# Fitting a minibinder to a greasy helix with charged edges

The site on 5-dehydro-2-deoxygluconokinase from Enterobacterales posed a problem of mixed chemistry. A helix displayed valine, leucine, isoleucine and a bare glycine, with arginines and acidic residues close by. A binder had to cover the hydrocarbon while leaving those charges either a partner or access to water.

The target sequence, which may be only part of the enzyme: MMSTQNSLDVVTLGEAMAMFVAAQTGDLAEVESFTKRIAGAELNVAIGLARLGLNVGWVSRIGNDSFGRFTLQQLAKEGVNAQRVTVDGRYPTGFQLKSKNTDGTDPSVEYFRKGSAASHLSTADFDRDYFAGARTCT

The starting minibinder, 63 residues long: GSEEEEFFAKLAKKVFEVMKEVAEEYGFDITSSEFKKQFKIMAEEYDAIMKKYMEEFKKELNQ

Computed backbone of the complex, before any changes:
């Protein structure tokens, strides 16, 4: 793990959520099974850049909960530096439900992230040393 | 130059292949507006960093 004074190529910042993707078509109220995935637009970019061989750091806040642990496990799996991910035990990690469509339309998404740990990201989360050590930031 | 343009065209192709792989694994549709936005951001970031590495290499040759 590149967890110390090293040169990051990119630092990104955003919210990670647990995403529950419906296993059946139909109204989310009636779906009984889901596949759990990690989700976040900035996180997906970070994962892609890491797979391209760059040293990538990601900044966020997660809850002290199973979704937060899931997020850290996925970052470790993908080799994304998580040194500036804050575990904020006051608030939960957000999650979302995503429908399964068969007609080619975009799936519907229901978000459960109001008051999430990541919704409390602020200027305090911009650690100047972490960002200054990177070649670029997004 | 044309060699730099070819290099960056190859990088863009590689970025698309990786982002497609991420999309398939992490459950979003490559035809979606969300994928197109994420691909654009990833491509721009990767290109910027590779340009910086190229400039550093040129400086080393011209020292």
């Amino acid at each position: 793990m590149m967890s110390t004074q090293n040169s990051l190529d990119v630092v990104t910042l955003g919210e990670a959520m647990a995403m529950f993707v419906a296993a059946q078509t139909g109204d989310l109220a009636e779906v009984e099974s889901f596949t759990k995935r990690i989700a976040g637009a900035e996180l997906n970019v970070a994962i892609g850049l890491a797979r391209l061989g760059l040293n990538v750091g990601w900044v966020s806040r997660i809850g002290n909960d199973s979704f937060g642990r899931f997020t850290l496990q996925q970052l470790a799996k993908e080799g994304v530096n998580a040194q500036r991910v804050t575990v904020d035990g006051r608030y939960p990690t957000g999650f979302q439900l995503k429908s399964k469509n068969t007609d080619g339309t975009d799936p519907s998404v229901e978000y459960f992230r109001k008051g999430s740990a990541a919704s409390h990201l602020s200027t305090a989360d911009f650690d100047r040393d972490y960002f200054a050590g990177a070649r670029t930031c997004t | 130059g044309s060699e730099e343009e070819e290099f960056f065209a190859k990088l863009a192709k590689k970025v698309f292949e990786v982002m497609k792989e991420v999309a398939e694994e992490y459950g979003f549709d490559i035809t979606s507006s969300e994928f197109k936005k994420q691909f654009k951001i990833m491509a721009e970031e990767y290109d910027a960093i590779m340009k910086k590495y190229m400039e550093e290499f040129k400086k080393e040759l011209n020292q």

All structures and binding outcomes here were predicted computationally, and none was measured in the lab. The binder met the target with two helices and the loop between them. Each mutant carried one script-chosen edit to the best design so far, which I call the baseline.

## The second helix and the connecting loop

I'd call E45Q neutral for predicted binding. The binder's E45, on helix 2, lay against target L49 and T138 and hydrogen-bonded to target T136. Glutamine has nearly the same shape without the charge, and it kept all of these contacts, while elsewhere binder Y26 picked up packing against target E78. The negative charge therefore seemed dispensable. The baseline stayed as it was, as it did after every tie.

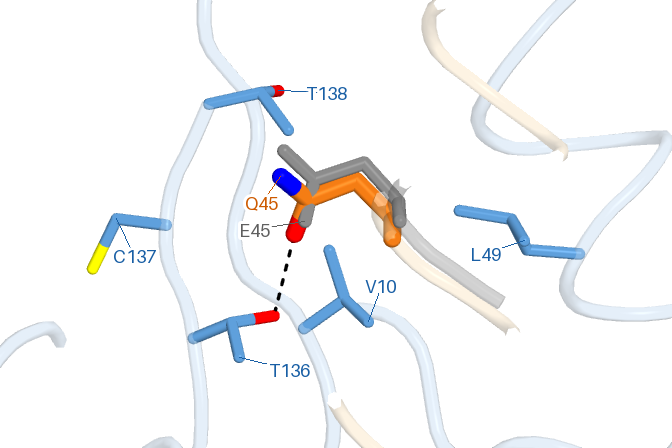
Binder edit E45Q, with the old side chain in gray, the new one in orange, and target V10, L49, T136, C137 and T138 in blue. Throughout, dashed lines are the polar contacts of just the one model drawn; the discussion ignores those that don't recur across predictions.

Introduced into the baseline, F28D produced no net change in predicted binding. In the binder's loop, F28 had rested against target N44. Aspartate hydrogen-bonded to that asparagine instead and formed a salt bridge with target K98. Exposed polar pairs must compete with water, so the new bonds may only have repaid the loss of the ring's packing.

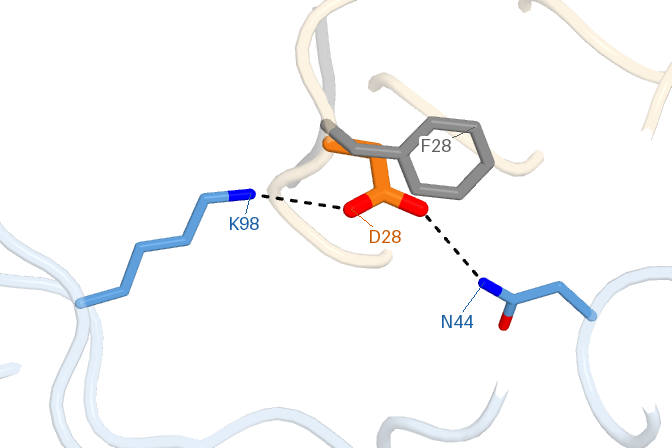
Binder edit F28D beside target N44 and K98.

## Along the faces of both helices

With V22D, the modelled complex was likely far looser than with the baseline. V22, on binder helix 1, had packed against target R51, and an aspartate beside an arginine might sound attractive. Yet the mutant could not be placed on the target with any confidence. Valine probably covered the hydrocarbon stem of the arginine, in a spot too sheltered for a carboxylate to make up for the water it would shed.

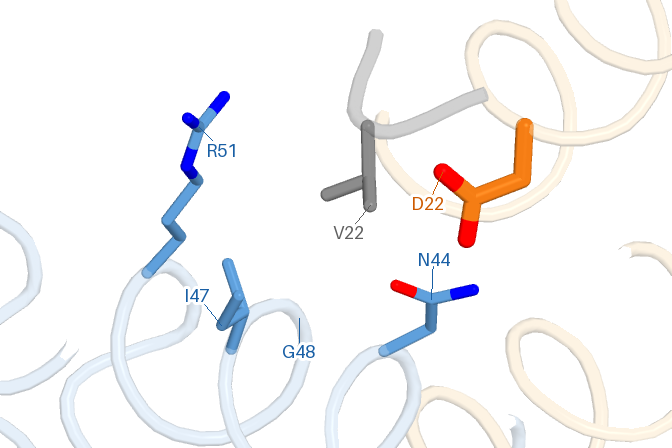
Binder edit V22D, overlaid on the baseline pose, with target N44, I47, G48 and R51.

In this binder, Y53E did not appreciably alter computed binding. Y53, toward the end of helix 2, had both packed against and hydrogen-bonded to target D9 and R135. Glutamate made no lasting contact. Binder I49 also lost its packing on target T136, and binder K52 its hydrogen bond to the backbone of target R135. The contacts don't explain a tie after such losses, though this end of the interface may have carried little load.

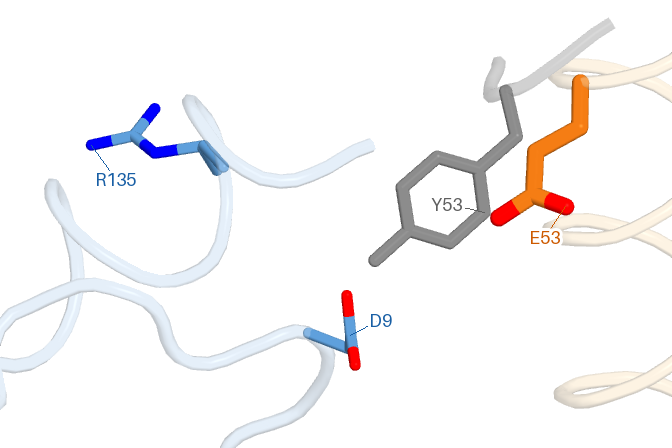
Binder edit Y53E next to target D9 and R135.

The I41W mutant looked like neither a better nor a worse binder than the baseline in the prediction. I41, on binder helix 2, touched target V45. Tryptophan kept that contact and also reached target E42. There was apparently room for a much larger side chain, but laying a ring against a charged residue may have buried little useful surface.

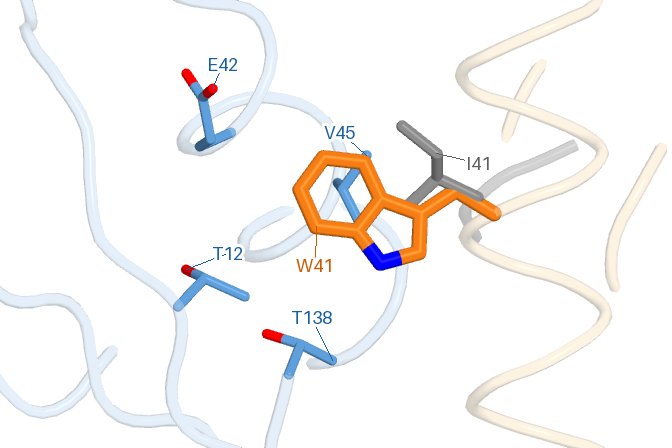
Binder edit I41W with target T12, E42, V45 and T138.

Against the baseline, I49M likely tied on predicted binding. Farther along helix 2, the binder's I49 sat among target D9, V10, L54 and T136. The longer, more flexible methionine gave up target V10, reached target R135 and kept the rest. That read as an even exchange between two hydrophobic side chains, and isoleucine stayed.

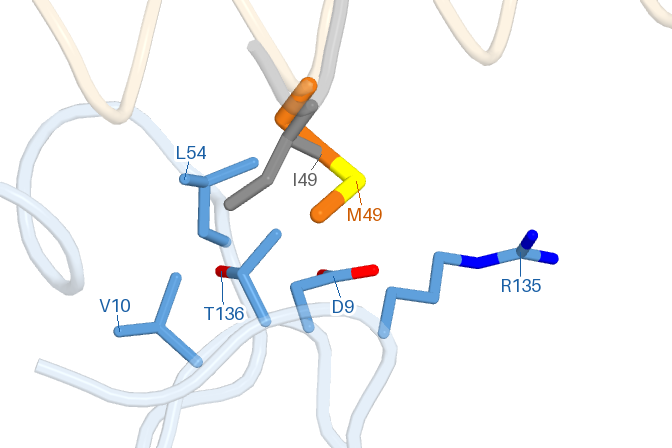
Binder edit I49M among target D9, V10, L54, R135 and T136.

## Around target R51 and out to the loop

I'd call E25K a heavy loser for predicted binding. E25, late in binder helix 1, formed a salt bridge with target R51 and used its backbone to hydrogen-bond to target R37, but it also sat near the like charge of target E78. With lysine there, no reliable bound arrangement emerged. Reversing the charge presumably turned attraction to R51 into repulsion, a cost that any relief near E78 could not cover.

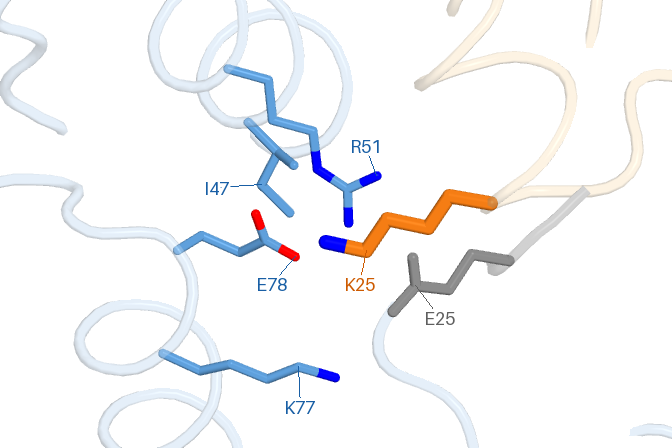
Binder edit E25K, superimposed on the baseline pose, with target I47, R51, K77 and E78.

Placed in the baseline, S32V produced a large loss in predicted binding. The binder's loop residue S32 only grazed target D106, yet the valine mutant had no dependable position on the target. The contacts don't account for this. Serines just ahead of a helix often cap it or steady a turn, which valine does poorly, so the damage may have been to the binder's own shape.

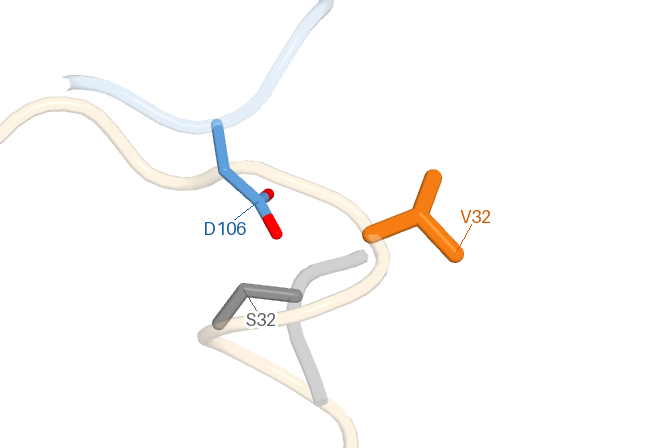
Binder edit S32V near target D106.

The predicted complex between the target and the E21Y mutant was likely much looser than the baseline's. E21, a helical turn before binder E25, also formed a salt bridge with target R51. Tyrosine removed that charge and added a bulky ring, and the docking became uncertain. Aromatic rings can stack on arginine, but here a carboxylate seemed to be the much better partner.

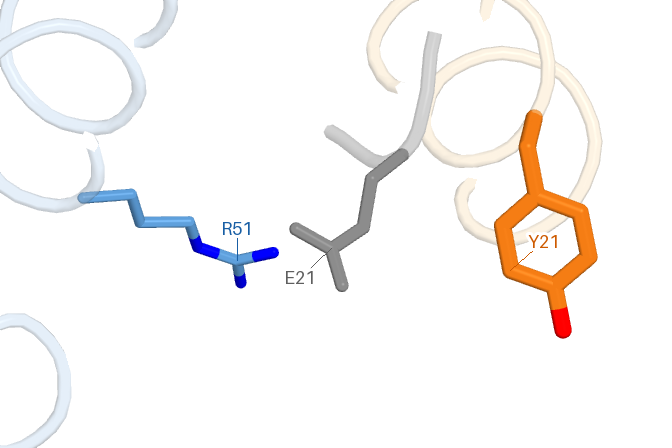
Binder edit E21Y, laid over the baseline pose, beside target R51.

In this binder, V18L sharply reduced modelled binding. V18, on helix 1, nestled against target G48, R51 and L52, whereas the leucine mutant found no convincing fit. Glycine has no side chain, which lets a neighboring helix approach very closely. Leucine's extra reach probably propped the helices apart, even though the chemistry remained hydrophobic.

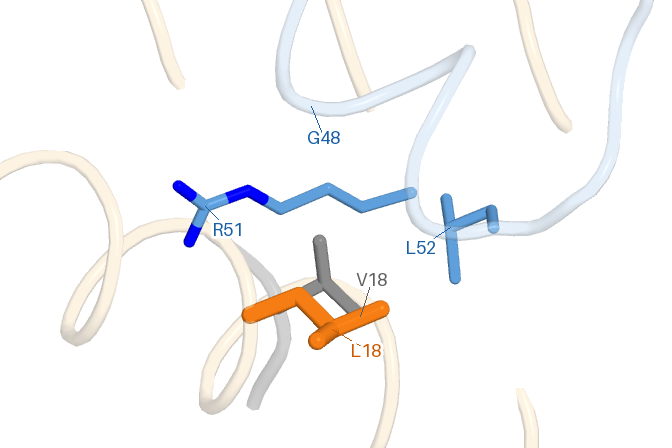
Binder edit V18L facing target G48, R51 and L52.

## The patch around target L49

The M42L mutant was predicted to bind neither better nor worse than the baseline. From binder helix 2, M42 stretched across target V45, G48, L49 and L52. The shorter leucine touched only V45 and L49 of that set, and binder I49 lost contact with target D9. Leucine has less flexibility to give up on binding, which may have offset its smaller footprint.

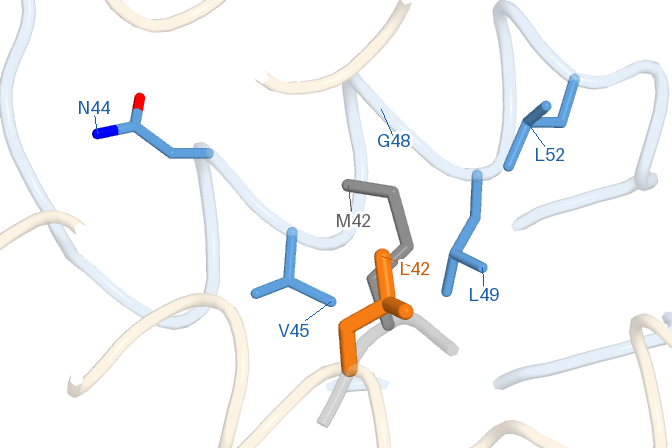
Binder edit M42L with target N44, V45, G48, L49 and L52.

Against the baseline, E45I likely won on predicted binding. Isoleucine surrendered the glutamate's hydrogen bond to target T136, kept the packing on target L49 and T138, and added target V10. Glutamine had already removed the charge at this binder position to no effect, so the gain probably came from putting a hydrophobic side chain against the target's valine and leucine. E45I was carried forward into the new baseline.

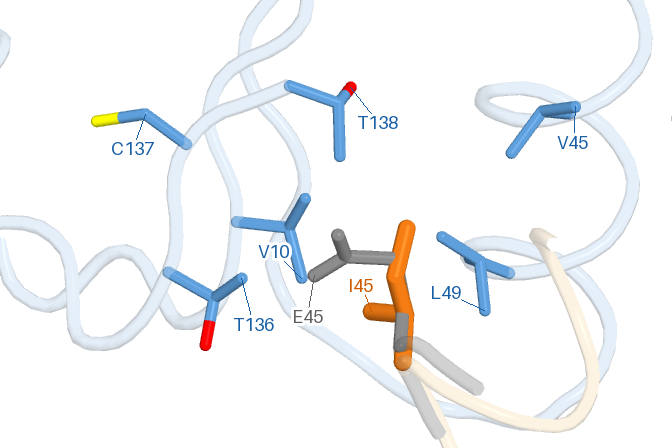
Binder edit E45I among target V10, V45, L49, T136, C137 and T138.

## The charged flank of the first helix

I'd call K14R a draw for computed binding. The binder's K14 leaned on target L52, and arginine did the same without finding a new partner. Both residues carry a positive charge at the end of a hydrocarbon stem, and the stem was probably all that the leucine felt. Lysine was retained.

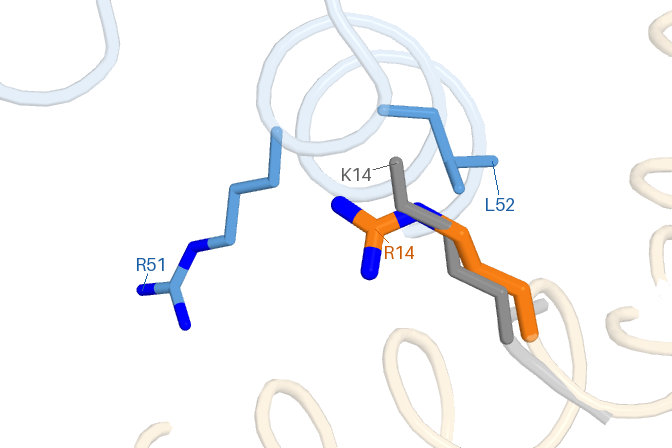
Binder edit K14R alongside target R51 and L52.

Introduced into the baseline that now held E45I, E25K again produced a large loss in predicted binding. This time the contacts could be read. The binder's backbone still hydrogen-bonded to target R37, and lysine formed a salt bridge with target E78, but its positive charge now sat near target R51, the glutamate's former partner. Binder V22 also lost its packing on target I47. The salt bridges were apparently not interchangeable, with the pairing to R51 worth much more.

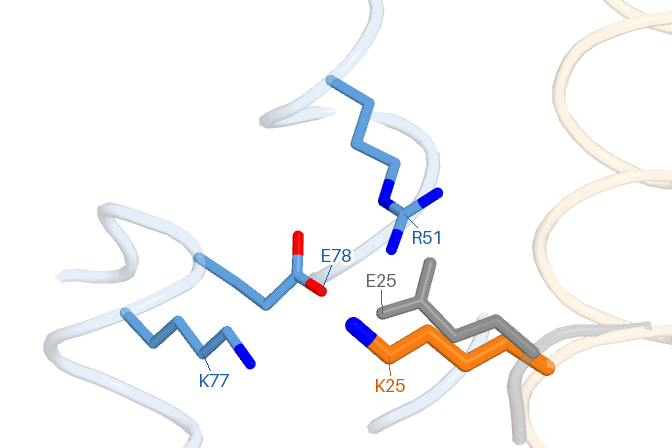
Binder edit E25K with target R51, K77 and E78.

The modelled complex bearing E25D was likely tighter than the baseline's. Aspartate preserved the salt bridge to target R51 and the backbone hydrogen bond to target R37. Being one methylene shorter, it no longer brought its charge close to target E78. The mutant came out ahead even though binder G27 lost its backbone hydrogen bond to target K98 and binder Q38 its packing on target V45. Keeping the attraction while easing the repulsion was the likeliest reason, and E25D joined E45I in the baseline.

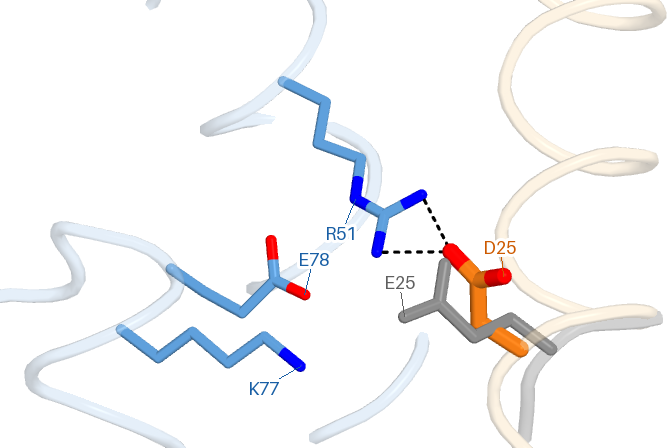
Binder edit E25D near target R51, K77 and E78.

## The side chains around target L52

In this binder, M42F reduced predicted binding. Phenylalanine touched target V45, G48, L49 and L52, just as methionine had, but contacts shifted around it. Binder G27 regained its hydrogen bond to target K98 and binder Q38 gained packing on target A41, while binder I41 came away from target V45 and binder I49 from target D9. Since leucine had been tolerated here, the larger, rigid ring may have nudged helix 2 out of its best seat. Methionine stayed.

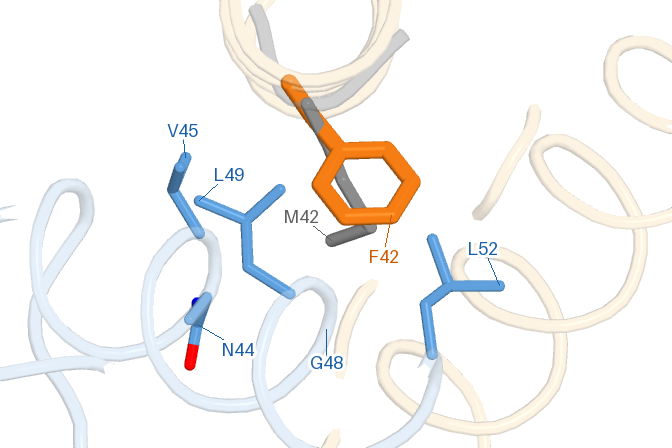
Binder edit M42F against target N44, V45, G48, L49 and L52.

The V15A mutant looked like a better binder than the baseline in the prediction. V15, on binder helix 1, had packed against target L52, which alanine hardly reached. Elsewhere, however, binder M19 settled onto target N44 and binder Q38 onto target A41. Trimming the side chain may have let the binder seat itself better along the target helix, more than repaying the local loss. V15A was kept.

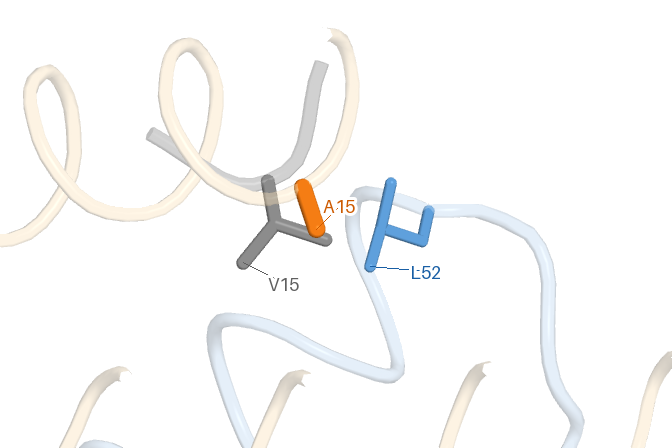
Binder edit V15A beside target L52.

Against that baseline, Y46F likely tied on computed binding. Y46, on binder helix 2, lay against target L52 and L54, and phenylalanine did likewise. The edit removed only a hydroxyl group, so the ring appeared to supply whatever this position contributed. Tyrosine remained.

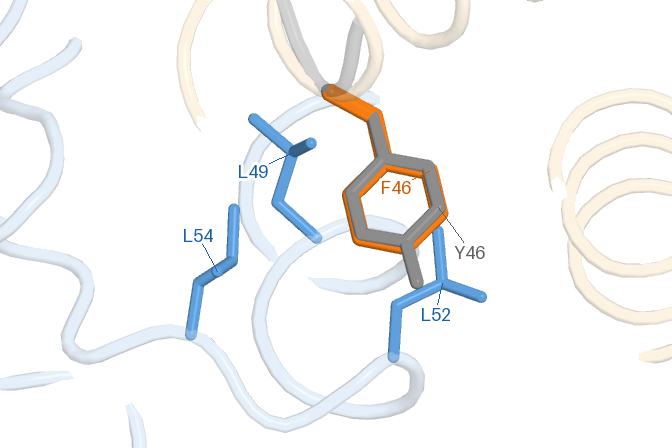
Binder edit Y46F with target L49, L52 and L54.

## The interface as a whole

The best design was V15A/E25D/E45I, and it was predicted to bind far better than the starting minibinder.

Its sequence: GSEEEEFFAKLAKKAFEVMKEVAEDYGFDITSSEFKKQFKIMAEIYDAIMKKYMEEFKKELNQ

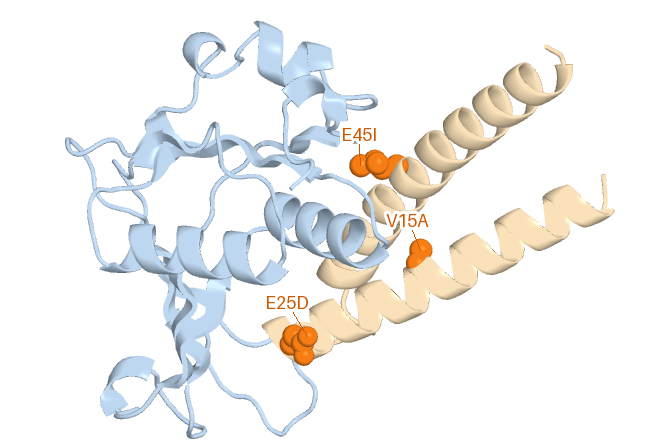
The final complex, with the target in pale blue, the binder in pale orange, and the side chains changed by V15A/E25D/E45I as orange spheres.

The predictions favored a close, compact hydrophobic fit over the target helix from V45 to L52. On binder helix 1, that meant alanine at 15 and valines at 18 and 22. On binder helix 2, it meant methionine or leucine at 42, an aromatic ring at 46, and isoleucine at 45 to reach target V10 and L49. Extra bulk at binder positions 18 and 42 was disfavored, as was an acid at 22.

At the edge of that patch, the predictions favored acidic partners for target R51. Aspartate suited binder position 25 best, probably because it reached the arginine while staying clear of target E78, and lysine there fared badly on both occasions. Glutamate was much preferred to tyrosine at binder position 21, although its salt bridge was not among the final design's contacts. The loop serine at binder position 32 was also worth keeping over valine, despite hardly meeting the target.

Binder positions 14, 28, 41, 49 and 53 each accepted the one alternative tried, with no predicted gain. For a new binder to this site, the predictions would favor starting with small side chains over target G48 and L52, a hydrophobic one beside target V10, and a short acid facing target R51.